# Mutating a minibinder against a Polyangium STAS/SEC14 domain protein

The target was a STAS/SEC14 domain-containing protein from Polyangium.

Target sequence: MRVGGHDIDVETPDLLILRIRREIFPADAEAFGAAMKAQTRGGTAFILSLIEGEIAMSATSRKAFIEAMRGIPRLVNAVVGASFGSRVLAQLVATAARVLARTGFDLAFFDDEPSARAWLRAQGCVACGAPSGPDRSSGLS

Starting binder: NKLVFRFRVRGGDEEDVVEEISRALSRLFDEMRKYAKSSGISIREALDEIREKFYEQLDFLLDTGIITEKQYKILSDYADALFKKYASQ

The predicted pose of the binder on its target:
């Protein structure tokens, strides 16, 4: 599903995948938060964020994102492809979310998707136990 | 390169916003030392990124009423001290 310049996808049963391409506008942040709430089962939302370029969020977008995620007990967000500056931004936004939304926010950064998925699996994400290739004949790692 | 941030503050983490933000900044400086070389940027470039993003975050918190002007001053003075410390190394 396309949201602005971004994509939101669901891997059943429990993984939300965000492809973030550029600036996250307030409407994008609201849609991301709604998707995270919809995927919160058993109190945890598992998120794989695939970054394409530099992320940016205005104050209005940050506020919209934090408000949209209010009430989610735990977020586990694995981020792939973030530059150092984007990591700084993401960590500061996550800190604000922990303070303002009282969300248990676990954030980790990876250079590649397989490493991010392994971490999410270790955190309890069921969908991250399977290969994501175009041909999944065996379904095992 | 796995980083997990959890805050635990005596009496609860939701009651001391200045302390939590200060801890987040300290962790960013620690992370800077670990990852600046692997990211292909200098310590000075990393400091500039942290400074820029941190003040943007403080402005956001002030504009939304989450911190007061007094708290903003405390956090900016703390941040300036850290930037000065690491810029001299």
């Amino acid at each position: 599903m396309r949201v602005g310049g971004h994509d939101i996808d669901v891997e059943t049963p429990d993984l939300l995948i965000l492809r973030i391409r550029r600036e996250i506008f307030p409407a994008d942040a609201e849609a991301f938060g709604a998707a995270m709430k919809a995927q919160t089962r058993g109190g945890t939302a598992f998120i794989l964020s695939l970054i394409e370029g530099e992320i940016a969020m205005s104050a209005t977008s940050r506020k919209a994102f934090i408000e949209a995620m209010r009430g989610i007990p735990r977020l586990v967000n694995a981020v792939v492809g973030a530059s150092f500056g984007s990591r700084v931004l993401a960590q500061l936004v996550a800190t604000a979310a922990r303070v303002l939304a009282r969300t248990g926010f676990d954030l980790a950064f990876f250079d590649d998707e397989p490493s991010a998925r392994a971490w999410l699996r270790a955190q309890g994400c069921v969908a991250c136990g399977a290969p994501s290739g175009p041909d999944r004949s065996s379904g095992l790692s | 390169n796995k980083l997990v941030f959890r805050f635990r503050v005596r009496g609860g983490d939701e009651e001391d916003v200045v302390e939590e933000i200060s801890r987040a900044l300290s962790r960013l400086f620690d992370e800077m030392r670990k990852y600046a070389k692997s990211s292909g940027i200098s310590i000075r470039e990393a400091l500039d990124e942290i400074r820029e993003k941190f003040y943007e975050q403080l402005d956001f918190l002030l504009d939304t009423g989450i911190i007061t002007e007094k708290q903003y001053k405390i956090l900016s003075d703390y941040a300036d001290a850290l930037f000065k410390k690491y810029a001299s190394q």

All structures and outcomes here are predictions from a structural model, and none was verified by measurement.

## The binder's helices and adjoining loops

The first design changed binder isoleucine 41 to threonine, in the loop between the helices, and isoleucine 50 to phenylalanine, in helix 2. The starting binder could not be placed reliably on the target, so neither isoleucine had assignable contacts. Predicted binding deteriorated, and the start remained the working design. The variant had no dependable placement either, leaving the cause unclear.

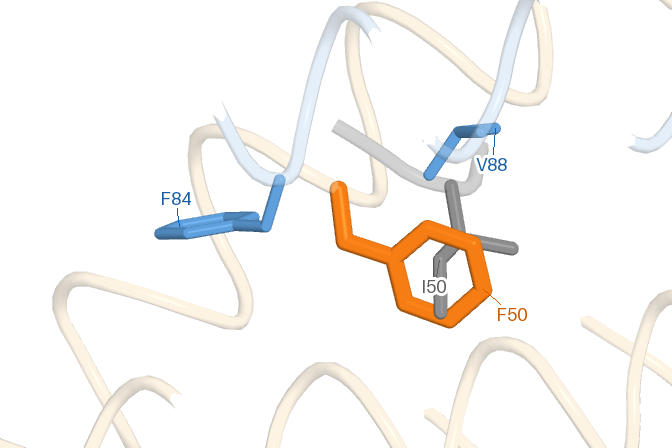
Binder isoleucine 50 to phenylalanine near target Phe84 and Val88, with the old side chain gray, the new one orange and target residues blue. Each close-up shows one of several predicted models, with close polar atoms joined by dashes; the text follows the consensus of the predictions, so the two can differ.

Next came arginine 6 to lysine, in the binder's N-terminal loop, again with no known partner. This variant was predicted to bind about as well as the working design and was not kept. The swap preserved the positive charge, and the binding mode stayed unresolved.

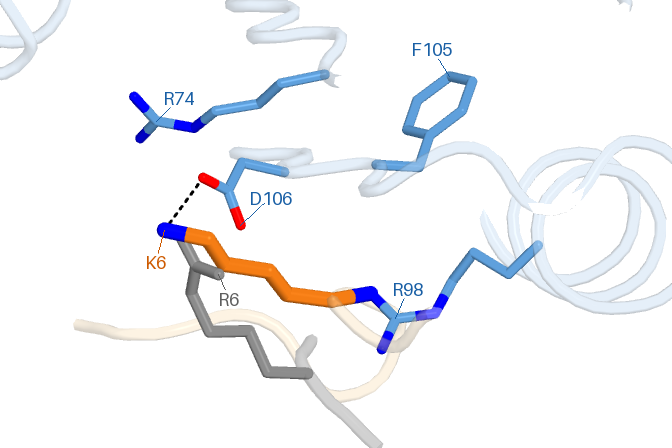
Binder arginine 6 to lysine, with target Arg74, Arg98, Phe105 and Asp106.

In binder helix 2, lysine 53 to valine replaced another residue of uncertain contacts. Of the two, the working design was the better predicted binder. Valine's branched side chain suits helices poorly, which may have mattered, but there was no trustworthy complex to inspect.

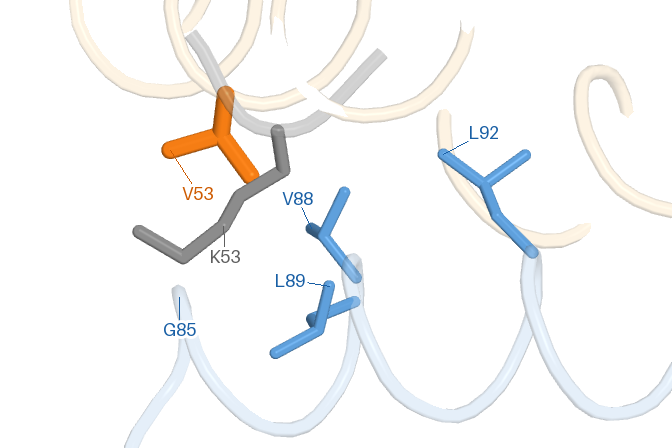
Binder lysine 53 to valine, with target Gly85, Val88, Leu89 and Leu92.

Valine 17 to asparagine put a polar group into binder helix 1, where the valine's partners were likewise unknown. The variant showed poorer computed binding. It too lacked a settled position, so contacts offered no explanation.

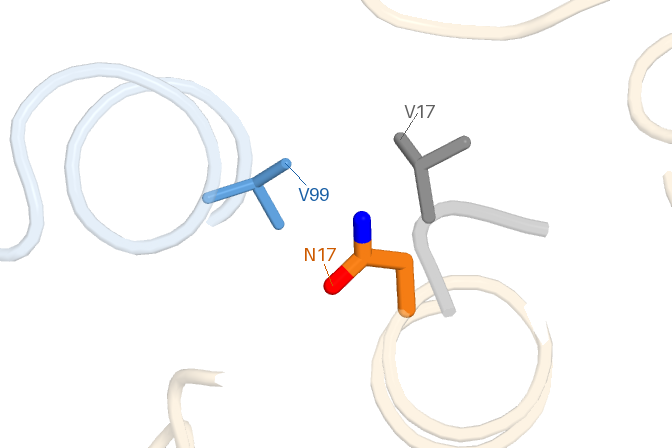
Binder valine 17 to asparagine, with target Val99.

Binder isoleucine 50, still without defined contacts, was then changed to tyrosine. The predicted outcome was a loss, and the docking remained uncertain. Both designs with a ring here had fared worse, suggesting limited room, although only this one isolated the position.

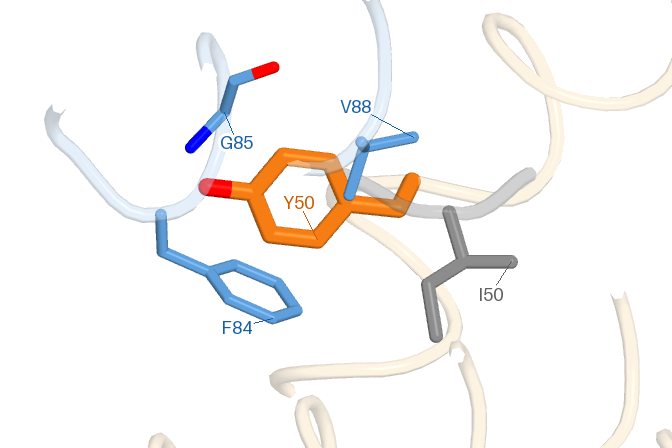
Binder isoleucine 50 to tyrosine, with target Phe84, Gly85 and Val88.

A turn further along helix 2, phenylalanine 54 to tyrosine added a hydroxyl to a binder ring with no established partner. Modelled binding improved, and this became the working design. The complex could now be read, yet Tyr54 only grazed target Leu92, too little contact to explain the gain.

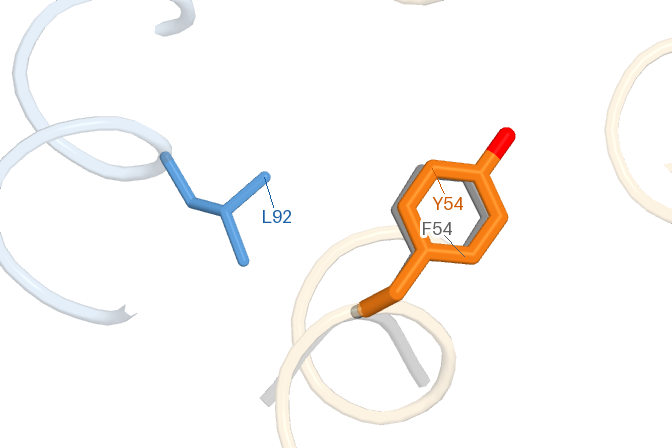
Binder phenylalanine 54 to tyrosine, with target Leu92.

Methionine 32 to asparagine altered a residue of binder helix 1 that rested against target Phe84. The variant was predicted to bind more tightly and was carried forward. Asn32 kept that contact and hydrogen-bonded to target Gln91, while binder Glu31 lost its bond to Gln91 and binder Tyr35 left Phe84. The whole binder shifted, bringing its Leu3 onto target Ala108 and Phe110 and pairing its Val4 backbone with target Phe109. The short amide probably favored a position in which the N-terminal loop could reach the target's strand.

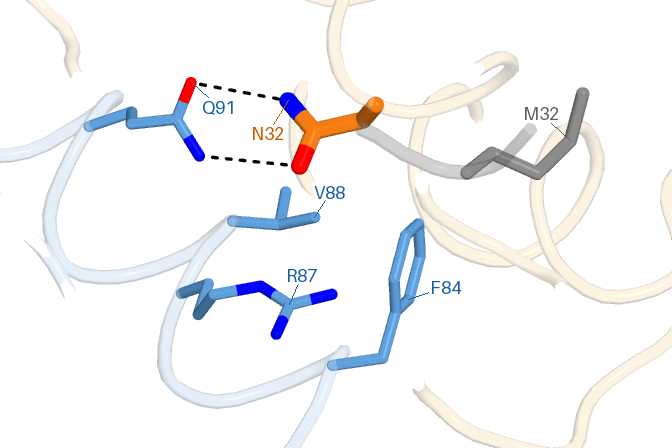
Binder methionine 32 to asparagine, with target Phe84, Arg87, Val88 and Gln91.

## The target's strand and the helix beside it

The next design combined binder phenylalanine 7 to tryptophan, alanine 24 to leucine and lysine 53 to glycine. Phe7 had touched target Gln91, Ala94 and Leu107, also pairing backbones with Leu107. Ala24 had met target Thr95, and Lys53 had lain across target Gly85, Val88 and Leu89. The working design was by far the better predicted binder, and the variant could no longer be placed reliably. An oversized ring or a helix loosened by glycine could have been responsible, but the effects were not separated.

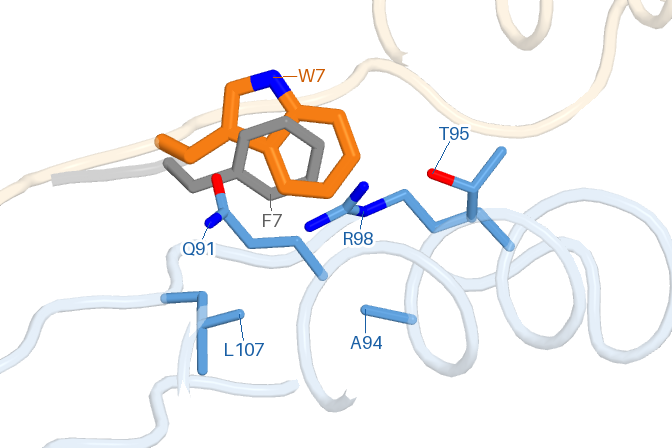
Binder phenylalanine 7 to tryptophan, with target Gln91, Ala94, Arg98 and Leu107.

Another combination changed binder leucine 3 to tyrosine, phenylalanine 7 to threonine and leucine 28 to isoleucine. Leu3 had contacted target Ala108 and Phe110, Phe7 had bridged the target's helix and Leu107, and Leu28 had covered target Val88, Gln91 and Leu92. The variant showed better predicted binding, and all three mutations were kept.

Tyr3 now met target Arg87, and Ile28 retained Gln91 and Leu92. Thr7 sat against target Ala94 and Arg98, bonding to the backbone of target Phe105 through both its own backbone and its hydroxyl. Binder Phe5 took over the pairing with Leu107 and binder Asn1 reached Phe110, while Val4 released target Phe109 and Phe110. The loop had apparently slid into a more favorable register along the strand, though no single mutation could be credited.

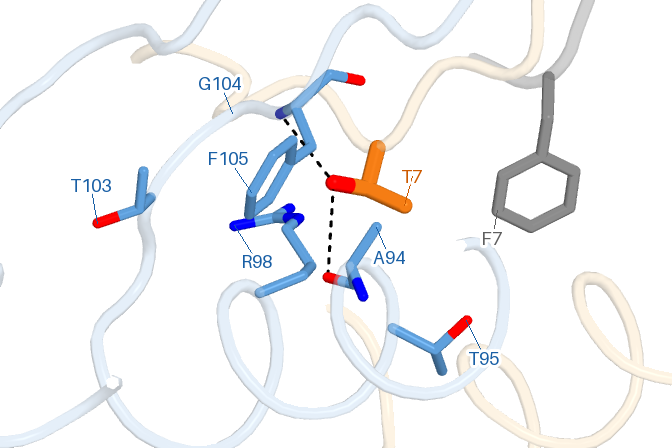
Binder phenylalanine 7 to threonine, with the old binder laid onto the new pose beside target Ala94, Arg98 and Phe105.

Glutamate 20 to proline replaced a residue of binder helix 1 that formed salt bridges with target Arg98 and Arg102. Against the working design, the computed result was a loss. Pro20 made no lasting contact, and binder Phe5 and Arg6 lost their packing against target Leu107 and Asp106, respectively, along with the Phe5 backbone bond. Proline lacks the amide hydrogen a helix uses, so a distortion may have spread to the loop.

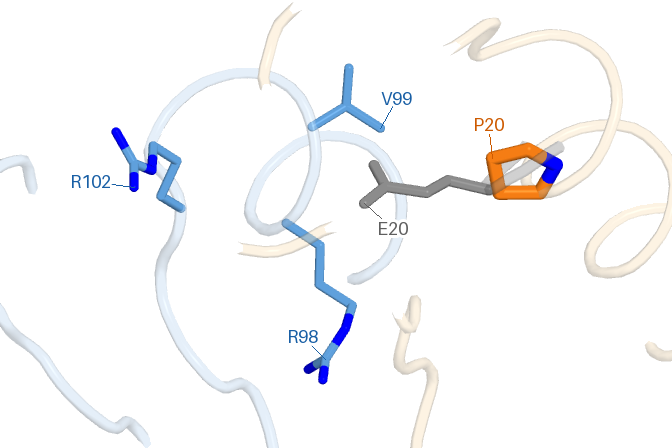
Binder glutamate 20 to proline, with target Arg98, Val99 and Arg102.

Within that binder loop, phenylalanine 5 to tyrosine came with arginine 6 to glutamate. Besides its backbone pairing, Phe5 had nestled among target Gln91, Ala94 and Leu107, and Arg6 had formed a salt bridge with target Asp106. Predicted binding deteriorated. The binder shifted, neither new residue held a steady contact, and its Asn1 and Thr7 lost packing too. Glutamate was plausibly repelled by Asp106, and the tyrosine hydroxyl may have been awkward to bury.

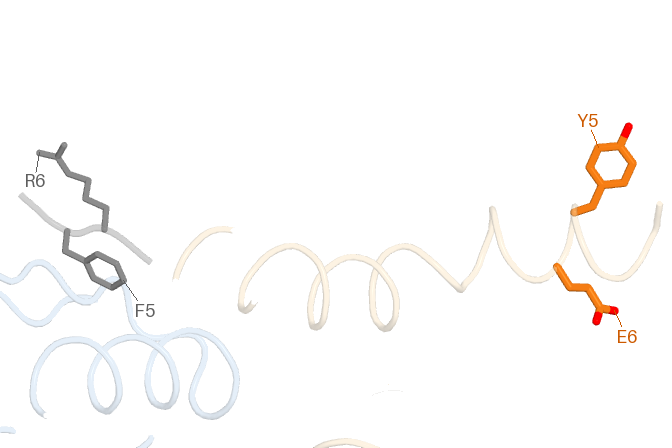
Binder phenylalanine 5 to tyrosine and arginine 6 to glutamate, with the old binder laid onto the new pose and no target residue near enough to draw.

## The helical face around target Phe84 and Leu100

In binder helix 2, alanine 46 to glutamine was paired with lysine 53 to arginine. Ala46 had touched target Phe84, and Lys53 target Gly85, Val88 and Leu89. This design was expected to bind more loosely than the working design. Those contacts survived, and Arg53 added a hydrogen bond to the Gly85 backbone, but it also approached target Arg62, while binder Asn1 left target Phe110. Repulsion between the arginines may have outweighed the new bond.

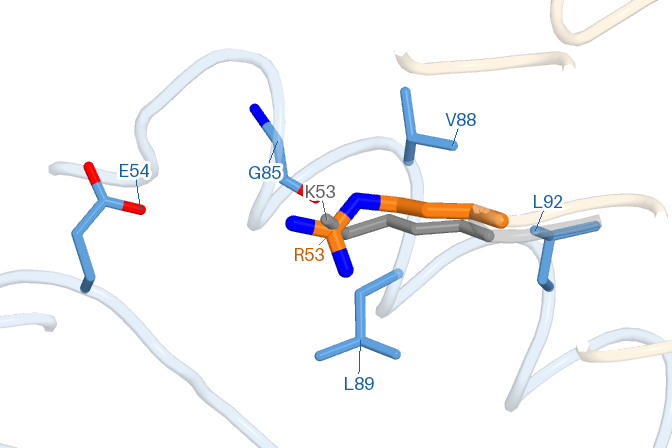
Binder lysine 53 to arginine, with target Glu54, Gly85, Val88 and Leu89.

Binder threonine 7 to alanine, glutamate 20 to tyrosine and alanine 36 to lysine followed together. Thr7 had bonded to the target's Phe105 backbone, Glu20 had paired with target Arg98 and Arg102, and Ala36 had abutted target Phe84. The predictions favored the working design by a wide margin. No credible binding mode emerged, so the missing hydroxyl and crowding by the two larger side chains were only candidate causes.

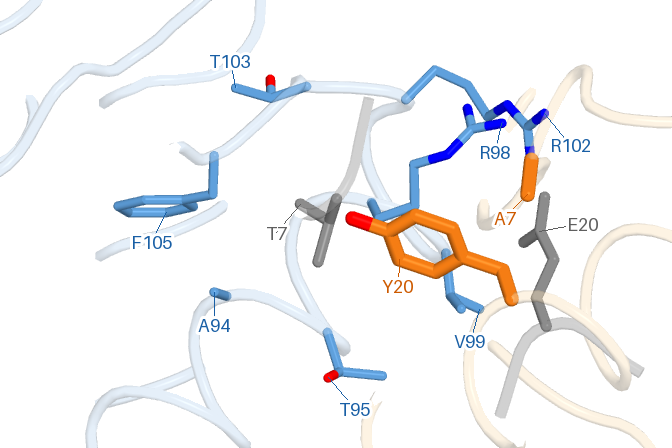
Binder threonine 7 to alanine and glutamate 20 to tyrosine, with the variant laid onto the earlier pose beside target Arg98, Arg102 and Phe105.

The next design changed binder arginine 10 to aspartate and phenylalanine 60 to tyrosine. Arg10 had only brushed target Arg98, whereas Phe60, in helix 2, had sat among target Ala59, Arg62, Lys63, Ile66 and Leu100. The variant showed poorer modelled binding. Asp10 found no stable partner, Tyr60 retained only Lys63 and Leu100, and binder Asn1 lost target Phe110. A patch made largely of aliphatic carbon probably suited the plain ring better, though the charge reversal could also have contributed.

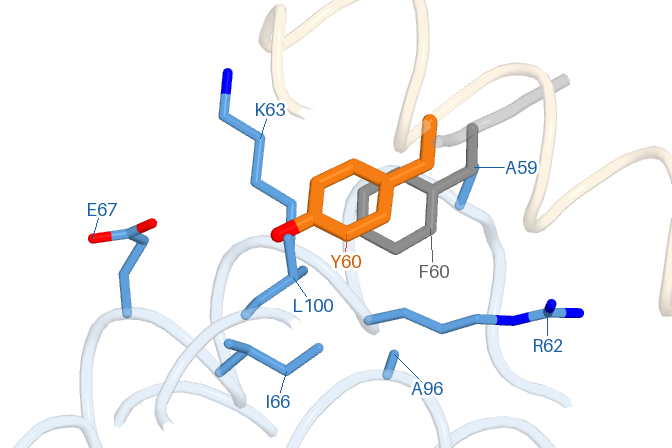
Binder phenylalanine 60 to tyrosine, with target Ala59, Arg62, Lys63, Ile66 and Leu100.

Valine 4 to tryptophan and tyrosine 35 to isoleucine were then tried together. Binder Val4 had leaned on target Trp119, and Tyr35, in helix 1, on target Phe84 and Arg87. The predicted outcome was a large loss. Trp4 had no consistent contact and Ile35 reached only Arg87. Binder Glu31 regained its bond to target Gln91, but binder Phe5 and Thr7 lost packing. The indole may have dislodged the loop while the shorter isoleucine left Phe84 less covered.

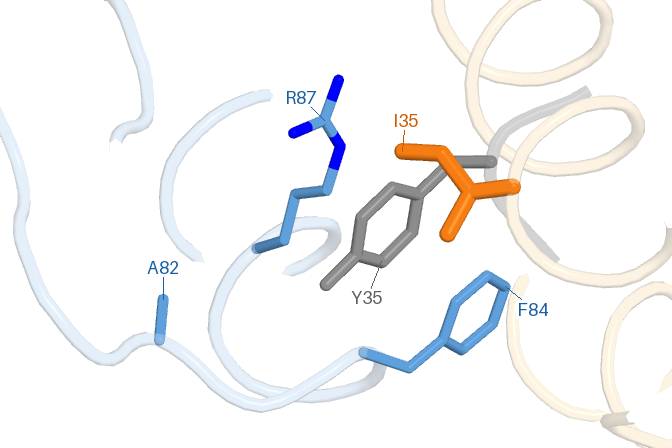
Binder tyrosine 35 to isoleucine, with target Ala82, Phe84 and Arg87.

Across both binder helices came alanine 24 to leucine, glutamate 49 to phenylalanine and threonine 64 to glutamine. Ala24 had touched target Thr95, Glu49 had lain against target Phe84 and Gly85, and Thr64 had scarcely reached target Leu100. Computed binding improved, making this the working design.

Leu24 stayed on Thr95, Phe49 added target Val88 to the glutamate's contacts, and Gln64 lay against target Lys63 and Leu100. Binder Lys53 withdrew from Gly85 and Val88, and binder Thr7 gained a bond to the target's Thr103 backbone. Replacing a charge with a ring beside this hydrophobic patch seemed a likely contributor, though it was not isolated. Leu24, earlier part of a much poorer design, was evidently tolerated here.

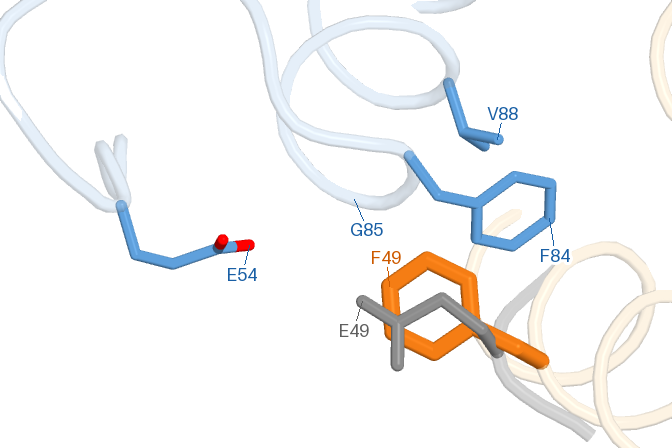
Binder glutamate 49 to phenylalanine, with target Glu54, Phe84, Gly85 and Val88.

## The N-terminal loop and the edges of the interface

Lysine 2 to proline and valine 9 to proline changed two binder loop residues that had no persistent target contact. The variant was predicted to bind more tightly, and both prolines were carried forward. Pro2 settled against target Ala108, Phe110 and Trp119, while Pro9 just skimmed target Arg98. Binder Arg8 moved its packing from Arg98 to target Gly104. Proline stacks well on aromatic rings and restricts the backbone, and either property may have helped.

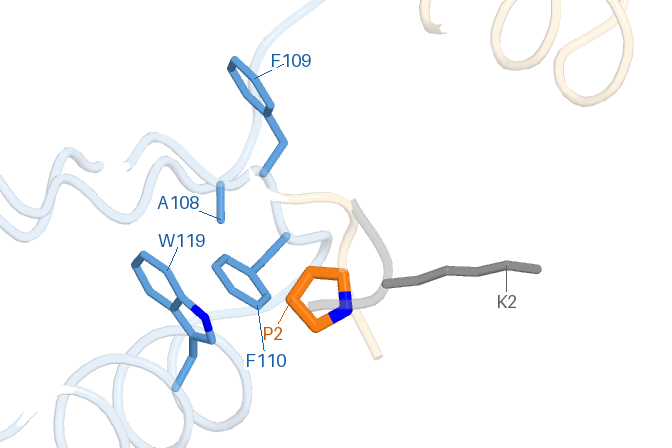
Binder lysine 2 to proline, with target Ala108, Phe109, Phe110 and Trp119.

Binder glutamate 20 to leucine was combined with glutamate 56 to aspartate. Glu20 had held its salt bridges to target Arg98 and Arg102, and Glu56 had made glancing contact with target Arg62. Neither this variant nor the working design was clearly the better predicted binder, so the working design stood. Leu20 lay along Arg98, Asp56 remained marginal, and binder Arg8 gained a salt bridge to target Asp106. The Glu20 salt bridges thus seemed replaceable, consistent with the earlier proline having acted through the backbone.

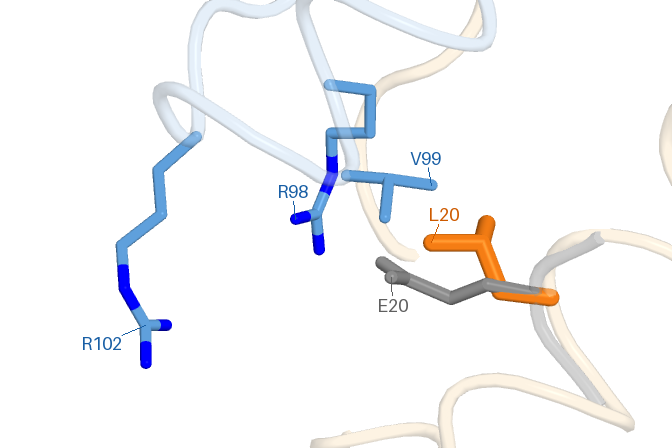
Binder glutamate 20 to leucine, with target Arg98, Val99 and Arg102.

Another design changed binder valine 4 to proline, leucine 61 to lysine and glutamine 64 to asparagine. Val4 had contacted target Asp106 and Trp119, Leu61 target Leu100, and Gln64 target Lys63. The variant showed far poorer predicted binding and had no reliable placement. Proline may have disturbed the loop's fit along the strand, or lysine may have put a charge into a hydrophobic contact, but neither idea could be checked.

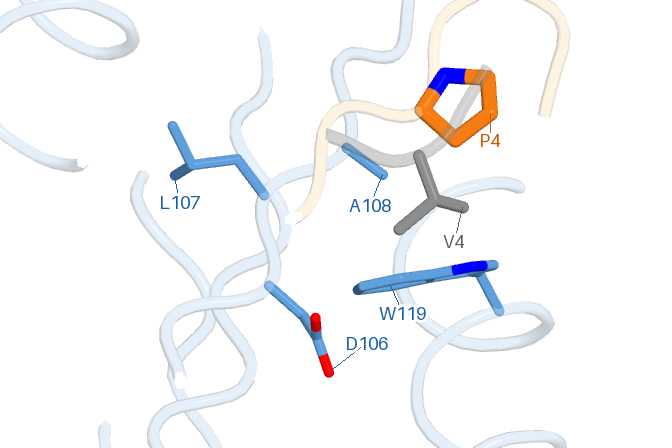
Binder valine 4 to proline, with target Asp106, Leu107, Ala108 and Trp119.

## The whole interface

The best design overall was the one that introduced Pro2 and Pro9. It also carried Tyr3, Thr7, Leu24, Ile28, Asn32, Phe49, Tyr54 and Gln64. Its predicted binding was far better than the start's, and its interface was modelled with confidence.

Final binder: NPYVFRTRPRGGDEEDVVEEISRLLSRIFDENRKYAKSSGISIREALDFIREKYYEQLDFLLDQGIITEKQYKILSDYADALFKKYASQ

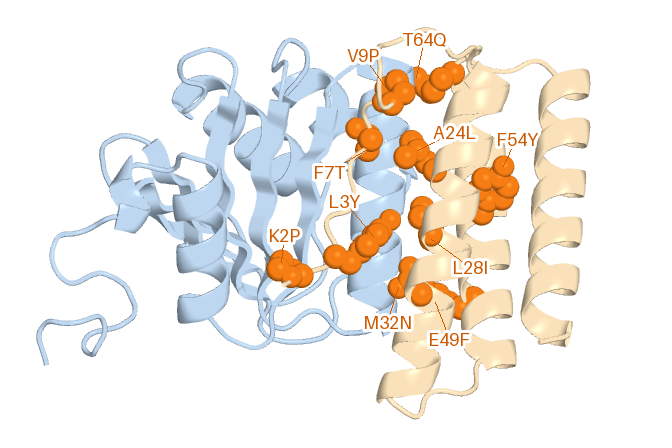
The final complex, with the target pale blue, the binder pale orange and side chains that differ from the start as orange spheres.

Along the target's strand, the predictions favored an extended binder loop, with Phe5 and Thr7 pairing backbones with target Leu107 and Phe105. The preferred loop had proline at 2 against target Phe110 and Trp119, a modest hydrophobic residue at 4, a plain aromatic ring at 5, a positive charge at 6 facing target Asp106, and a small hydroxyl-bearing side chain at 7.

On the target's helices, they favored hydrophobic cover. Binder Tyr35, Ile41, Ala46, Phe49 and Ile50 surrounded target Phe84. Binder Ile21, Leu24 and Ile28 followed target Val99, Thr95 and Leu92, and binder Phe60, Leu61 and Ile66 enclosed target Leu100. Among these sat polar partners: binder Glu31 and Asn32 bonded to target Gln91, Asn32 also to target Arg87, and binder Gln57 to the target's Leu92 backbone. Binder position 20 accepted either glutamate or leucine beside target Arg98.

The predictions disfavored proline at binder position 20, asparagine at 17, rings at 50 and valine at 53. Less certainly, because these mutations came in groups, they argued against tryptophan at 4 or 7, proline at 4, an acid facing target Asp106, arginine near target Arg62, and hydroxyls or charges added at the hydrophobic binder positions 5, 60 and 61.